# Antibody Edits Against a Bacterial Helix-Turn-Helix Transcriptional Regulator

The target is a bacterial helix-turn-helix transcriptional regulator: MVEKIFRSQCPISSGLDLFGDKWSLLIVRDLLYHSERTFKDFSQSSENISSARLADRLSKLEKSGFLTKSKHPTNKKVFLYHLTQKGRDLAPILAEFVCWSNKYLNDHISEESKLFAEQLKDNREQVLSKYQNP

The starting antibody Fv, numbered sequentially along each chain: VH: QVQLVQSGAEVKKPGASVKVSCKGSGYNFVLYDIHWVRQAPGQRLEWIGEIDPVIVIKKYNQKFKGRVTLTVDISASTAYMELSSLRSEDTAVYYCARQEKGGILAIWGQGTLVTVSS VL: DVVMTQSPLSLPVTPGEPASISCRSSQSLLYPDGYNYLNWYLQKPGQSPQLLIYGASNRASGVPDRFSGSGSGTDFTLKISRVEAEDVGVYYCMQATLNSVTFGQGTKVEIK

The predicted pose of the binder on its target:
């Protein structure tokens, strides 16, 4: 069993202890958008995570119950990663990042991201359900 | 009521391109992926690809990669499939279908016949 | 790529008799959520495909109870307990995992 060391009983602090690094929520993002990814797929993200850091984060997220892995059906040396329901339940947290960034970082984010933020504003439950409960 | 209505039949020469439209009505267009499927005469159904209208993520059958372009016009609630470098083997009925939860394609357009002949 | 294989490809039947169609997937369609991503469609002559069965065993709305689906993982079966004249057409199994869609070859059911 994975032993988790929490800094306190604060729910905000406890969430940060599990997924508050720069990479964990981006891994979740990619799995919400694509449903299954390989290690290579994650390494090709625009945020440029190192292979060592990616391997470490995937292992920790698996041990914490956010994702699972299985062997690729045609290449047994390759793993396919999928979110658990616990992992998919991070979708509302990611939505708040999108909405906050649209409000305060509007000049930085892409036009596609602005359109997505407006859909989250206008149709939040329906948009989240598409990704949280596919 | 939920409907997908496709553009009319097309006749094309080899080497041309075709663009088929699929207009959704009776639902919030951006919340559902649109799939494209074709059927050549006497042949099985063949998946072309899908598009997520919100985040504009596209997935293609590798057979068609490089020749097919999927797009959406959200304001018109319309998805488009464009197939380039047409050959006689591309003669088929082209369908759009809306994805439901669980990977289910329950709502289909009426089909668009594309005939490629010299 | 997931390969879907149907058997038989042609199925002449006498009205009132049962029919059975087999579908095999090259990889398991049973995902960790406990769901089989396997659907059955009927395409009647001149029509778009219509959904019969989803999730291997669930009848779609309006589908008569003479249609039933079974199986899990890689092996699936569609049964028609008593074939009627309106049941003629081509039956397709379909896998729709989260990254791709593949149809079987189709099974043409016709009245002999």
């Amino acid at each position: 069993m994975v032993e988790k060391i929490f800094r306190s009983q604060c729910p905000i602090s406890s969430g940060l202890d599990l997924f508050g690094d720069k990479w964990s929520l981006l891994i979740v993002r990619d799995l919400l958008y694509h449903s299954e990814r390989t290690f290579k797929d994650f390494s090709q993200s625009s945020e440029n995570i190192s292979s060592a850091r990616l391997a470490d984060r995937l292992s920790k997220l698996e041990k914490s119950g956010f994702l699972t892995k299985s062997k690729h059906p045609t290449n047994k040396k390759v793993f396919l990663y999928h979110l658990t329901q616990k992992g998919r339940d991070l979708a509302p947290i990611l939505a708040e990042f999108v909405c906050w960034s649209n409000k305060y970082l509007n000049d930085h984010i892409s036009e596609e991201s602005k359109l997505f933020a407006e859909q989250l504003k206008d149709n939040r439950e329906q948009v989240l359900s598409k990704y949280q409960n596919p | 009521q939920v409907q997908l209505v496709q553009s009319g039949a097309e006749v094309k020469k080899p080497g041309a391109s075709v663009k088929v439209s699929c207009k959704g009505s009776g639902y919030n267009f951006v919340l559902y992926d649109i799939h494209w499927v074709r059927q050549a005469p006497g042949q099985r159904l063949e998946w072309i690809g899908e598009i997520d209208p919100v985040i504009v993520i596209k997935k293609y059958n590798q057979k068609f990669k490089g020749r097919v372009t999927l797009t959406v016009d959200i304001s018109a609630s319309t998805a488009y499939m464009e197939l380039s470098s047409l050959r006689s083997e591309d003669t088929a009925v082209y369908y759009c279908a809306r994805q439901e939860k669980g990977g289910i394609l329950a709502i289909w357009g009426q089909g668009t016949l594309v005939t490629v002949s010299s | 790529d997931v390969v879907m294989t149907q058997s038989p490809l042609s199925l002449p039947v006498t009205p009132g008799e049962p029919a059975s169609i087999s579908c095999r997937s090259s990889q398991s369609l049973l995902y960790p959520d406990g769901y089989n991503y396997l659907n059955w469609y009927l395409q009647k002559p001149g029509q778009s495909p219509q959904l019969l069965i989803y999730g291997a065993s669930n009848r779609a709305s309006g589908v008569p109870d003479r249609f039933s689906g079974s199986g899990s993982g890689t092996d699936f079966t569609l049964k028609i307990s008593r074939v009627e004249a309106e049941d003629v057409g081509v039956y397709y199994c379909m896998q729709a995992t989260l990254n791709s869609v593949t149809f079987g070859q189709g099974t043409k059911v016709e009245i002999k």

Every structure and every effect on binding described here comes from computation, not from experiment.

## 1. Heavy-chain D52Q

Problem: What happens when D52Q exchanges an acid in CDR-H2 for a longer, uncharged amide?

Solution: The edit is predicted to be neutral, and the starting design stays. Neither antibody can be placed reliably on the target, so there are no contacts to compare.

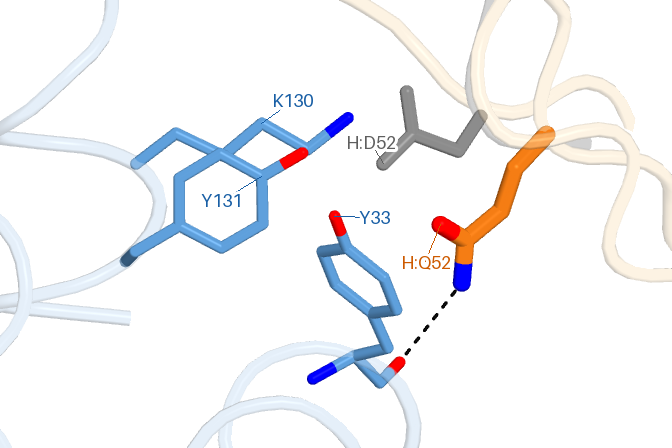
Heavy-chain D52Q, with the old side chain in gray, the new one in orange and target Y33, K130 and Y131 in blue. Here and below, any dashes link polar atoms that lie close in one sampled model; the text counts only contacts that most of the models share.

## 2. Heavy-chain D52W

Problem: How does the same position take a bulky aromatic ring, D52W?

Solution: This mutant scores below the starting design and is set aside. Tryptophan may be too large for the site, but with both binding modes uncertain, that is only a guess.

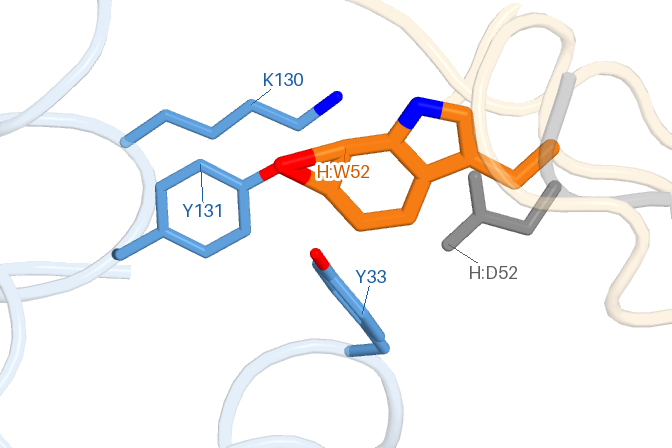
Heavy-chain D52W beside target Y33, K130 and Y131, with the old binder laid onto the new pose.

## 3. Heavy-chain I55M

Problem: I55M keeps a CDR-H2 side chain hydrophobic but makes it unbranched and more flexible. Does that matter?

Solution: It is predicted to be deleterious, so I55 remains. The model again settles on no dependable arrangement, and contacts cannot explain the drop.

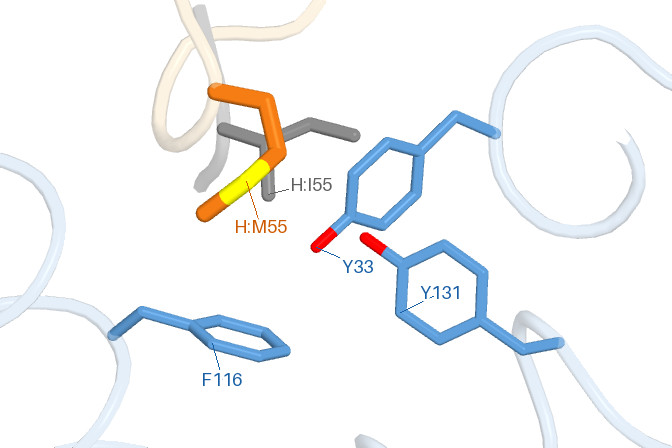
Heavy-chain I55M with target Y33, F116 and Y131.

## 4. Heavy-chain N28E

Problem: What does a negative charge in CDR-H1, introduced by N28E, do?

Solution: The mutant scores below the starting design and is dropped. Its position on the target is still unresolved, so we cannot tell whether charge or added length is responsible.

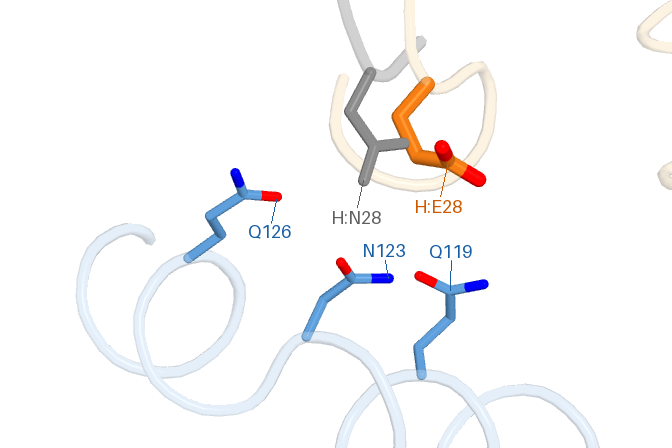
Heavy-chain N28E with target Q119, N123 and Q126.

## 5. Heavy-chain V56F

Problem: Back in CDR-H2, V56F replaces a short, branched side chain with a phenyl ring. What do you expect?

Solution: The mutant scores far above the starting design and becomes the best design so far. A well-defined complex now appears, with heavy-chain F56 resting against E112 and L115 on a target helix. A ring can cover both leucine and the hydrocarbon stem of glutamate, and it plausibly reaches a surface that valine is too short to engage.

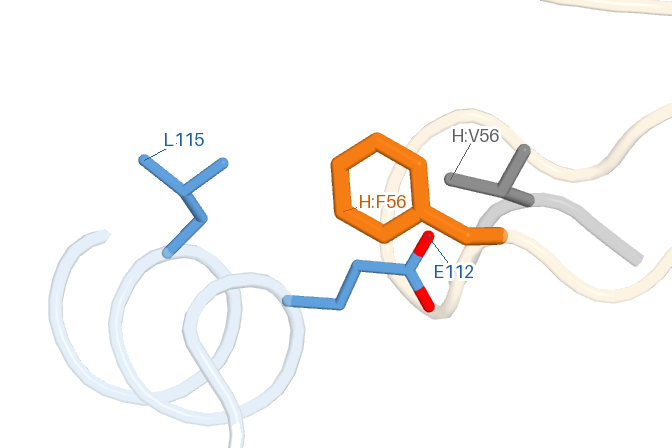
Heavy-chain V56F with target E112 and L115.

## 6. Heavy-chain D33M/K59T

Problem: D33M/K59T removes an acid from CDR-H1 and a base from CDR-H2. How does the pair fare?

Solution: Together the edits are predicted to be deleterious, and neither is kept. Heavy-chain D33 forms a salt bridge with target K130, which methionine only grazes. Heavy-chain K59 brushes target Y33 and H34, while threonine brushes H34 alone. Light-chain L98 also loses its contact with target S35. Depriving K130 of a polar partner is a likely cause, although the paired edits cannot be judged separately.

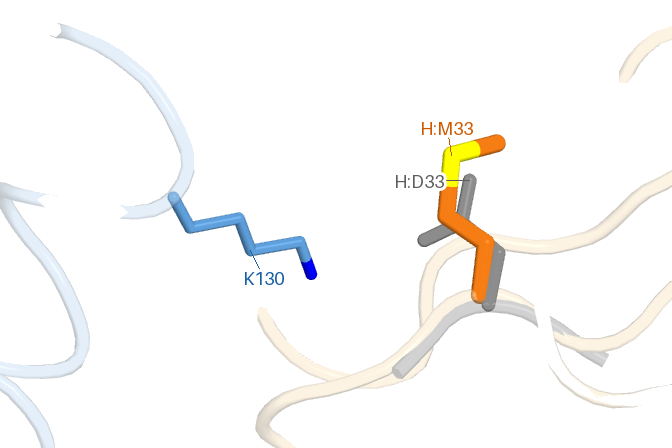
Heavy-chain D33M with target K130.

## 7. Heavy-chain K101G

Problem: What follows when K101G removes a side chain from CDR-H3 altogether?

Solution: The mutant scores far below the best design so far and is discarded. Heavy-chain K101 hydrogen-bonds to the backbone of target N133 and lies along N133 and P134. With glycine, the complex no longer has a trustworthy placement. Lysine probably anchors this end of the target, and glycine may also loosen the antibody loop.

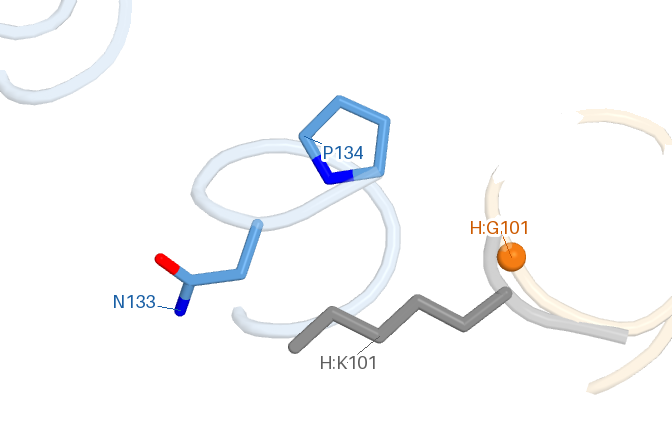
Heavy-chain K101G with target N133 and P134.

## 8. Heavy-chain V54L

Problem: V54L adds one carbon to a hydrophobic side chain in CDR-H2. What difference does it make?

Solution: The edit is predicted to be beneficial and joins V56F in the best design so far. Valine contacts only target F116, whereas leucine also reaches Q119 and V127, suggesting that it fills the space among these helical residues more completely. Elsewhere, heavy-chain N28 gains a hydrogen bond to target Q119, and light-chain L98 loses contact with target E36.

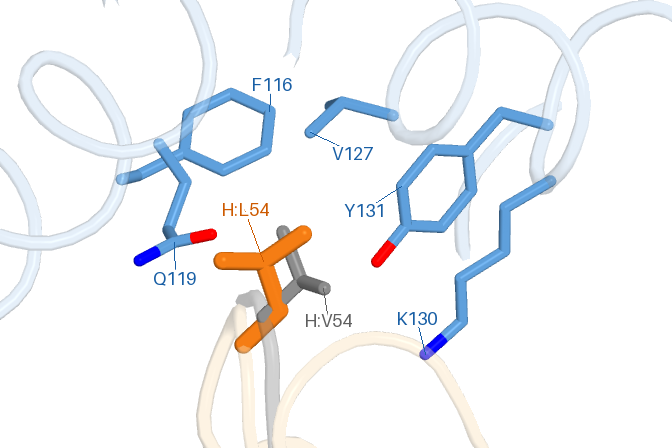
Heavy-chain V54L with target F116, Q119, V127, K130 and Y131.

## 9. Heavy-chain G102R

Problem: How does CDR-H3 respond when G102R puts a long, positive side chain in place of glycine?

Solution: This mutant scores above the best design so far and takes its place. Local contacts do not explain why, since arginine, like glycine, only skims target P134. The effect may be indirect: heavy-chain K101 gains a hydrogen bond to the backbone of target S129, and heavy-chain L54 now also meets target L115.

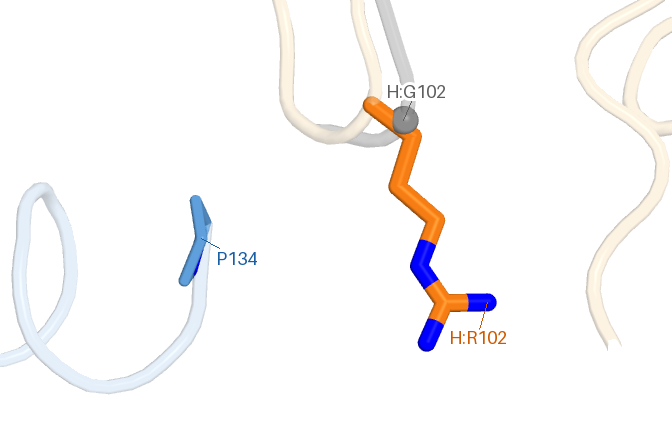
Heavy-chain G102R with target P134.

## 10. Heavy-chain L54W

Problem: What happens if position 54 grows again, through L54W?

Solution: The prediction is strongly deleterious, and leucine stays. Heavy-chain L54 nestles among target L115, F116, Q119 and V127, but with tryptophan the model loses any clear binding mode. Taken with the valine result, this suggests a hollow of limited size that leucine fills and tryptophan overfills.

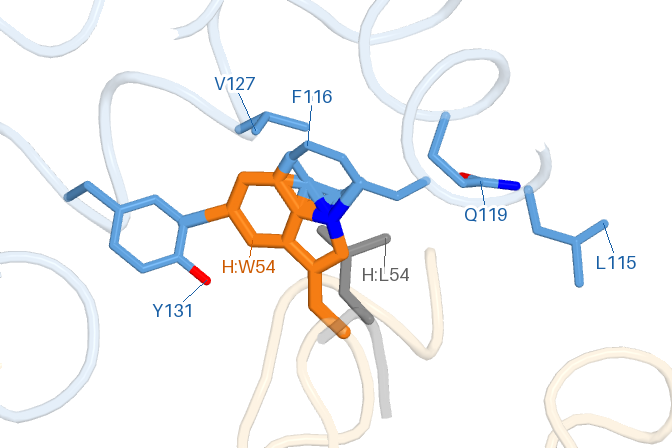
Heavy-chain L54W with target L115, F116, Q119, V127 and Y131.

## 11. Heavy-chain K101F

Problem: K101F offers CDR-H3 a large side chain without a charge. How does it compare with lysine?

Solution: It scores below the best design so far and is not carried forward. Heavy-chain K101 hydrogen-bonds to the backbone of target S129 and N133 and to the S129 side chain, and it leans on P134. Phenylalanine cannot donate those bonds and makes no lasting contact, so bulk alone appears insufficient. The contact between heavy-chain L54 and target L115 also disappears.

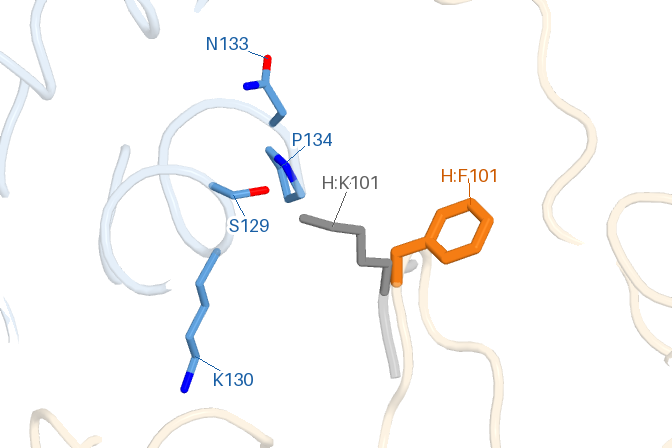
Heavy-chain K101F with target S129, K130, N133 and P134.

## 12. Heavy-chain A106G

Problem: Farther along CDR-H3, A106G removes a methyl group. What is the effect?

Solution: The edit is predicted to be neutral, so A106 is retained. Neither residue engages the target consistently. Heavy-chain L54 again parts from target L115, which suggests that this particular contact counts for little.

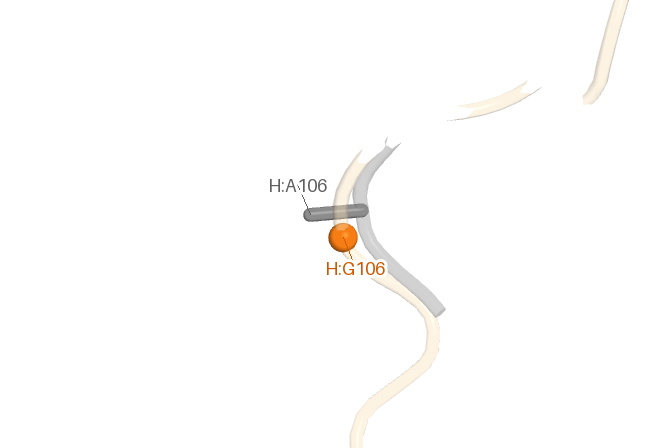
Heavy-chain A106G, with no target residue near enough to be drawn.

## 13. Heavy-chain I57M

Problem: How does isoleucine to methionine play out at another CDR-H2 position, as I57M?

Solution: The mutant scores about level with the best design so far, which stays unchanged. Both side chains sit against target Y33 and H34, so these rings seem to accept either hydrophobic shape. Heavy-chain L54 loses target L115 here too, at no evident cost.

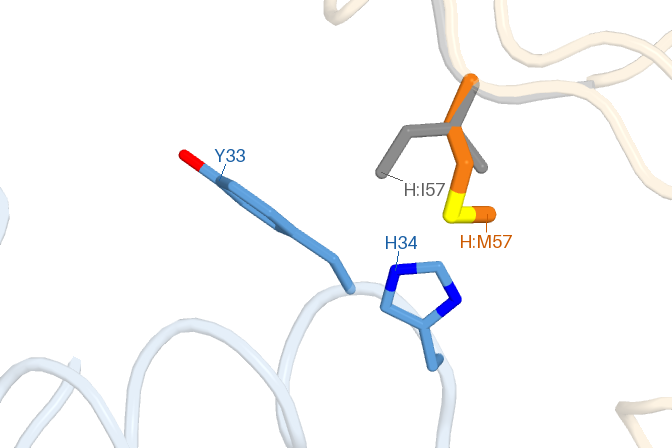
Heavy-chain I57M with target Y33 and H34.

## 14. Heavy-chain K101N

Problem: K101N supplies a shorter, uncharged side chain that can still donate hydrogen bonds. Where does it land?

Solution: It is predicted to be deleterious, and lysine is kept. Asparagine preserves the contact with target P134 but loses the hydrogen bonds to S129 and N133. Since glycine and phenylalanine also fall short, the site probably favors lysine's combination of reach and a charged donor at the tip.

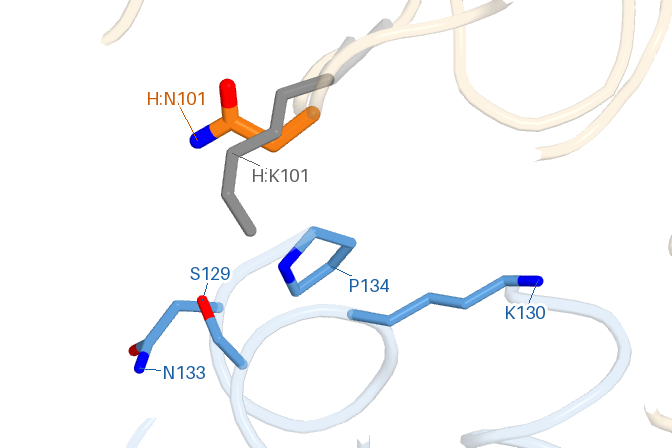
Heavy-chain K101N with target S129, K130, N133 and P134.

## 15. Heavy-chain D33N/F56N

Problem: D33N/F56N turns both a CDR-H1 acid and a CDR-H2 aromatic into asparagine. What is your prediction?

Solution: The mutant scores above the best design so far, and both edits are adopted. At heavy-chain position 33, the salt bridge to target K130 becomes a hydrogen bond. At position 56, the ring's contact with target E112 and L115 gives way to a hydrogen bond with E112. Light-chain N99 also comes to rest against target E36. The amides may suit these charged target residues because each provides a polar partner, but neither edit can be credited alone.

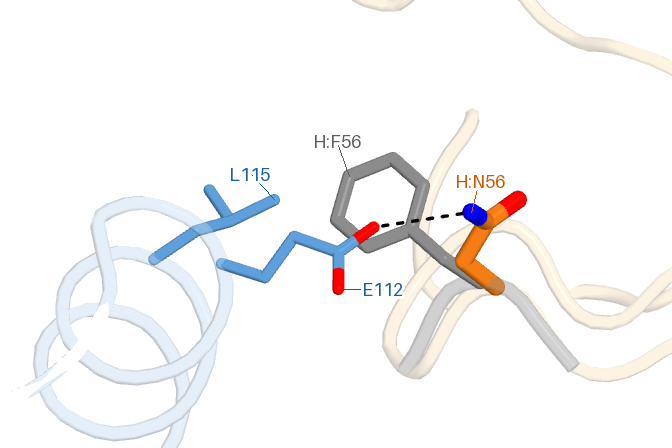
Heavy-chain F56N with target E112 and L115.

## What this target wants from a binder

The best design overall carries heavy-chain D33N/V54L/V56N/G102R relative to the start, scores far above it and has a confidently modelled interface.

Its sequence: VH: QVQLVQSGAEVKKPGASVKVSCKGSGYNFVLYNIHWVRQAPGQRLEWIGEIDPLINIKKYNQKFKGRVTLTVDISASTAYMELSSLRSEDTAVYYCARQEKRGILAIWGQGTLVTVSS VL: DVVMTQSPLSLPVTPGEPASISCRSSQSLLYPDGYNYLNWYLQKPGQSPQLLIYGASNRASGVPDRFSGSGSGTDFTLKISRVEAEDVGVYYCMQATLNSVTFGQGTKVEIK

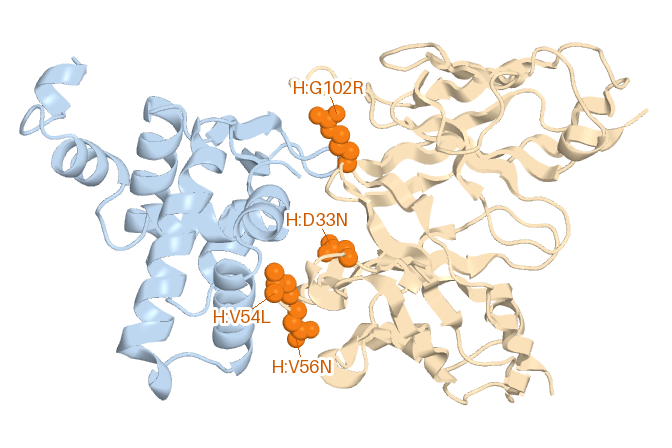
The whole final complex, with the target in pale blue, the binder in pale orange and the side chains that differ from the start as orange spheres.

The predictions favor a hydrophobic center in CDR-H2, sized to the target's helical surface. Heavy-chain L54 fits among target L115, F116, Q119 and V127, where valine does less well and tryptophan much worse. Heavy-chain I55 meets target Y33, F116 and Y131 and is preferred to methionine, at least in the starting design. Heavy-chain position 57, against target Y33 and H34, accepts either isoleucine or methionine.

Around that center, they favor polar partners. Target K130 takes a salt bridge from heavy-chain D52, which also hydrogen-bonds to target Y131. Heavy-chain N28, N33 and N56 hydrogen-bond to target Q119, K130 and E112, respectively, though the last two are supported only as a pair and phenylalanine also serves at 56. In CDR-H3, lysine is preferred at 101 to reach target S129 and N133, and arginine is preferred to glycine at 102 despite little direct contact.

The remaining contacts are untested by edits. Heavy-chain V30 lies against target Q119, and heavy-chain L31 against N123 and Q126. Light-chain L98 meets target S35 and P134, and light-chain N99 hydrogen-bonds to target E36.

In the heavy chain, the predictions argue against tryptophan at 52 or 54, glutamate at 28, the D33M/K59T pair and every tested replacement of K101, above all glycine.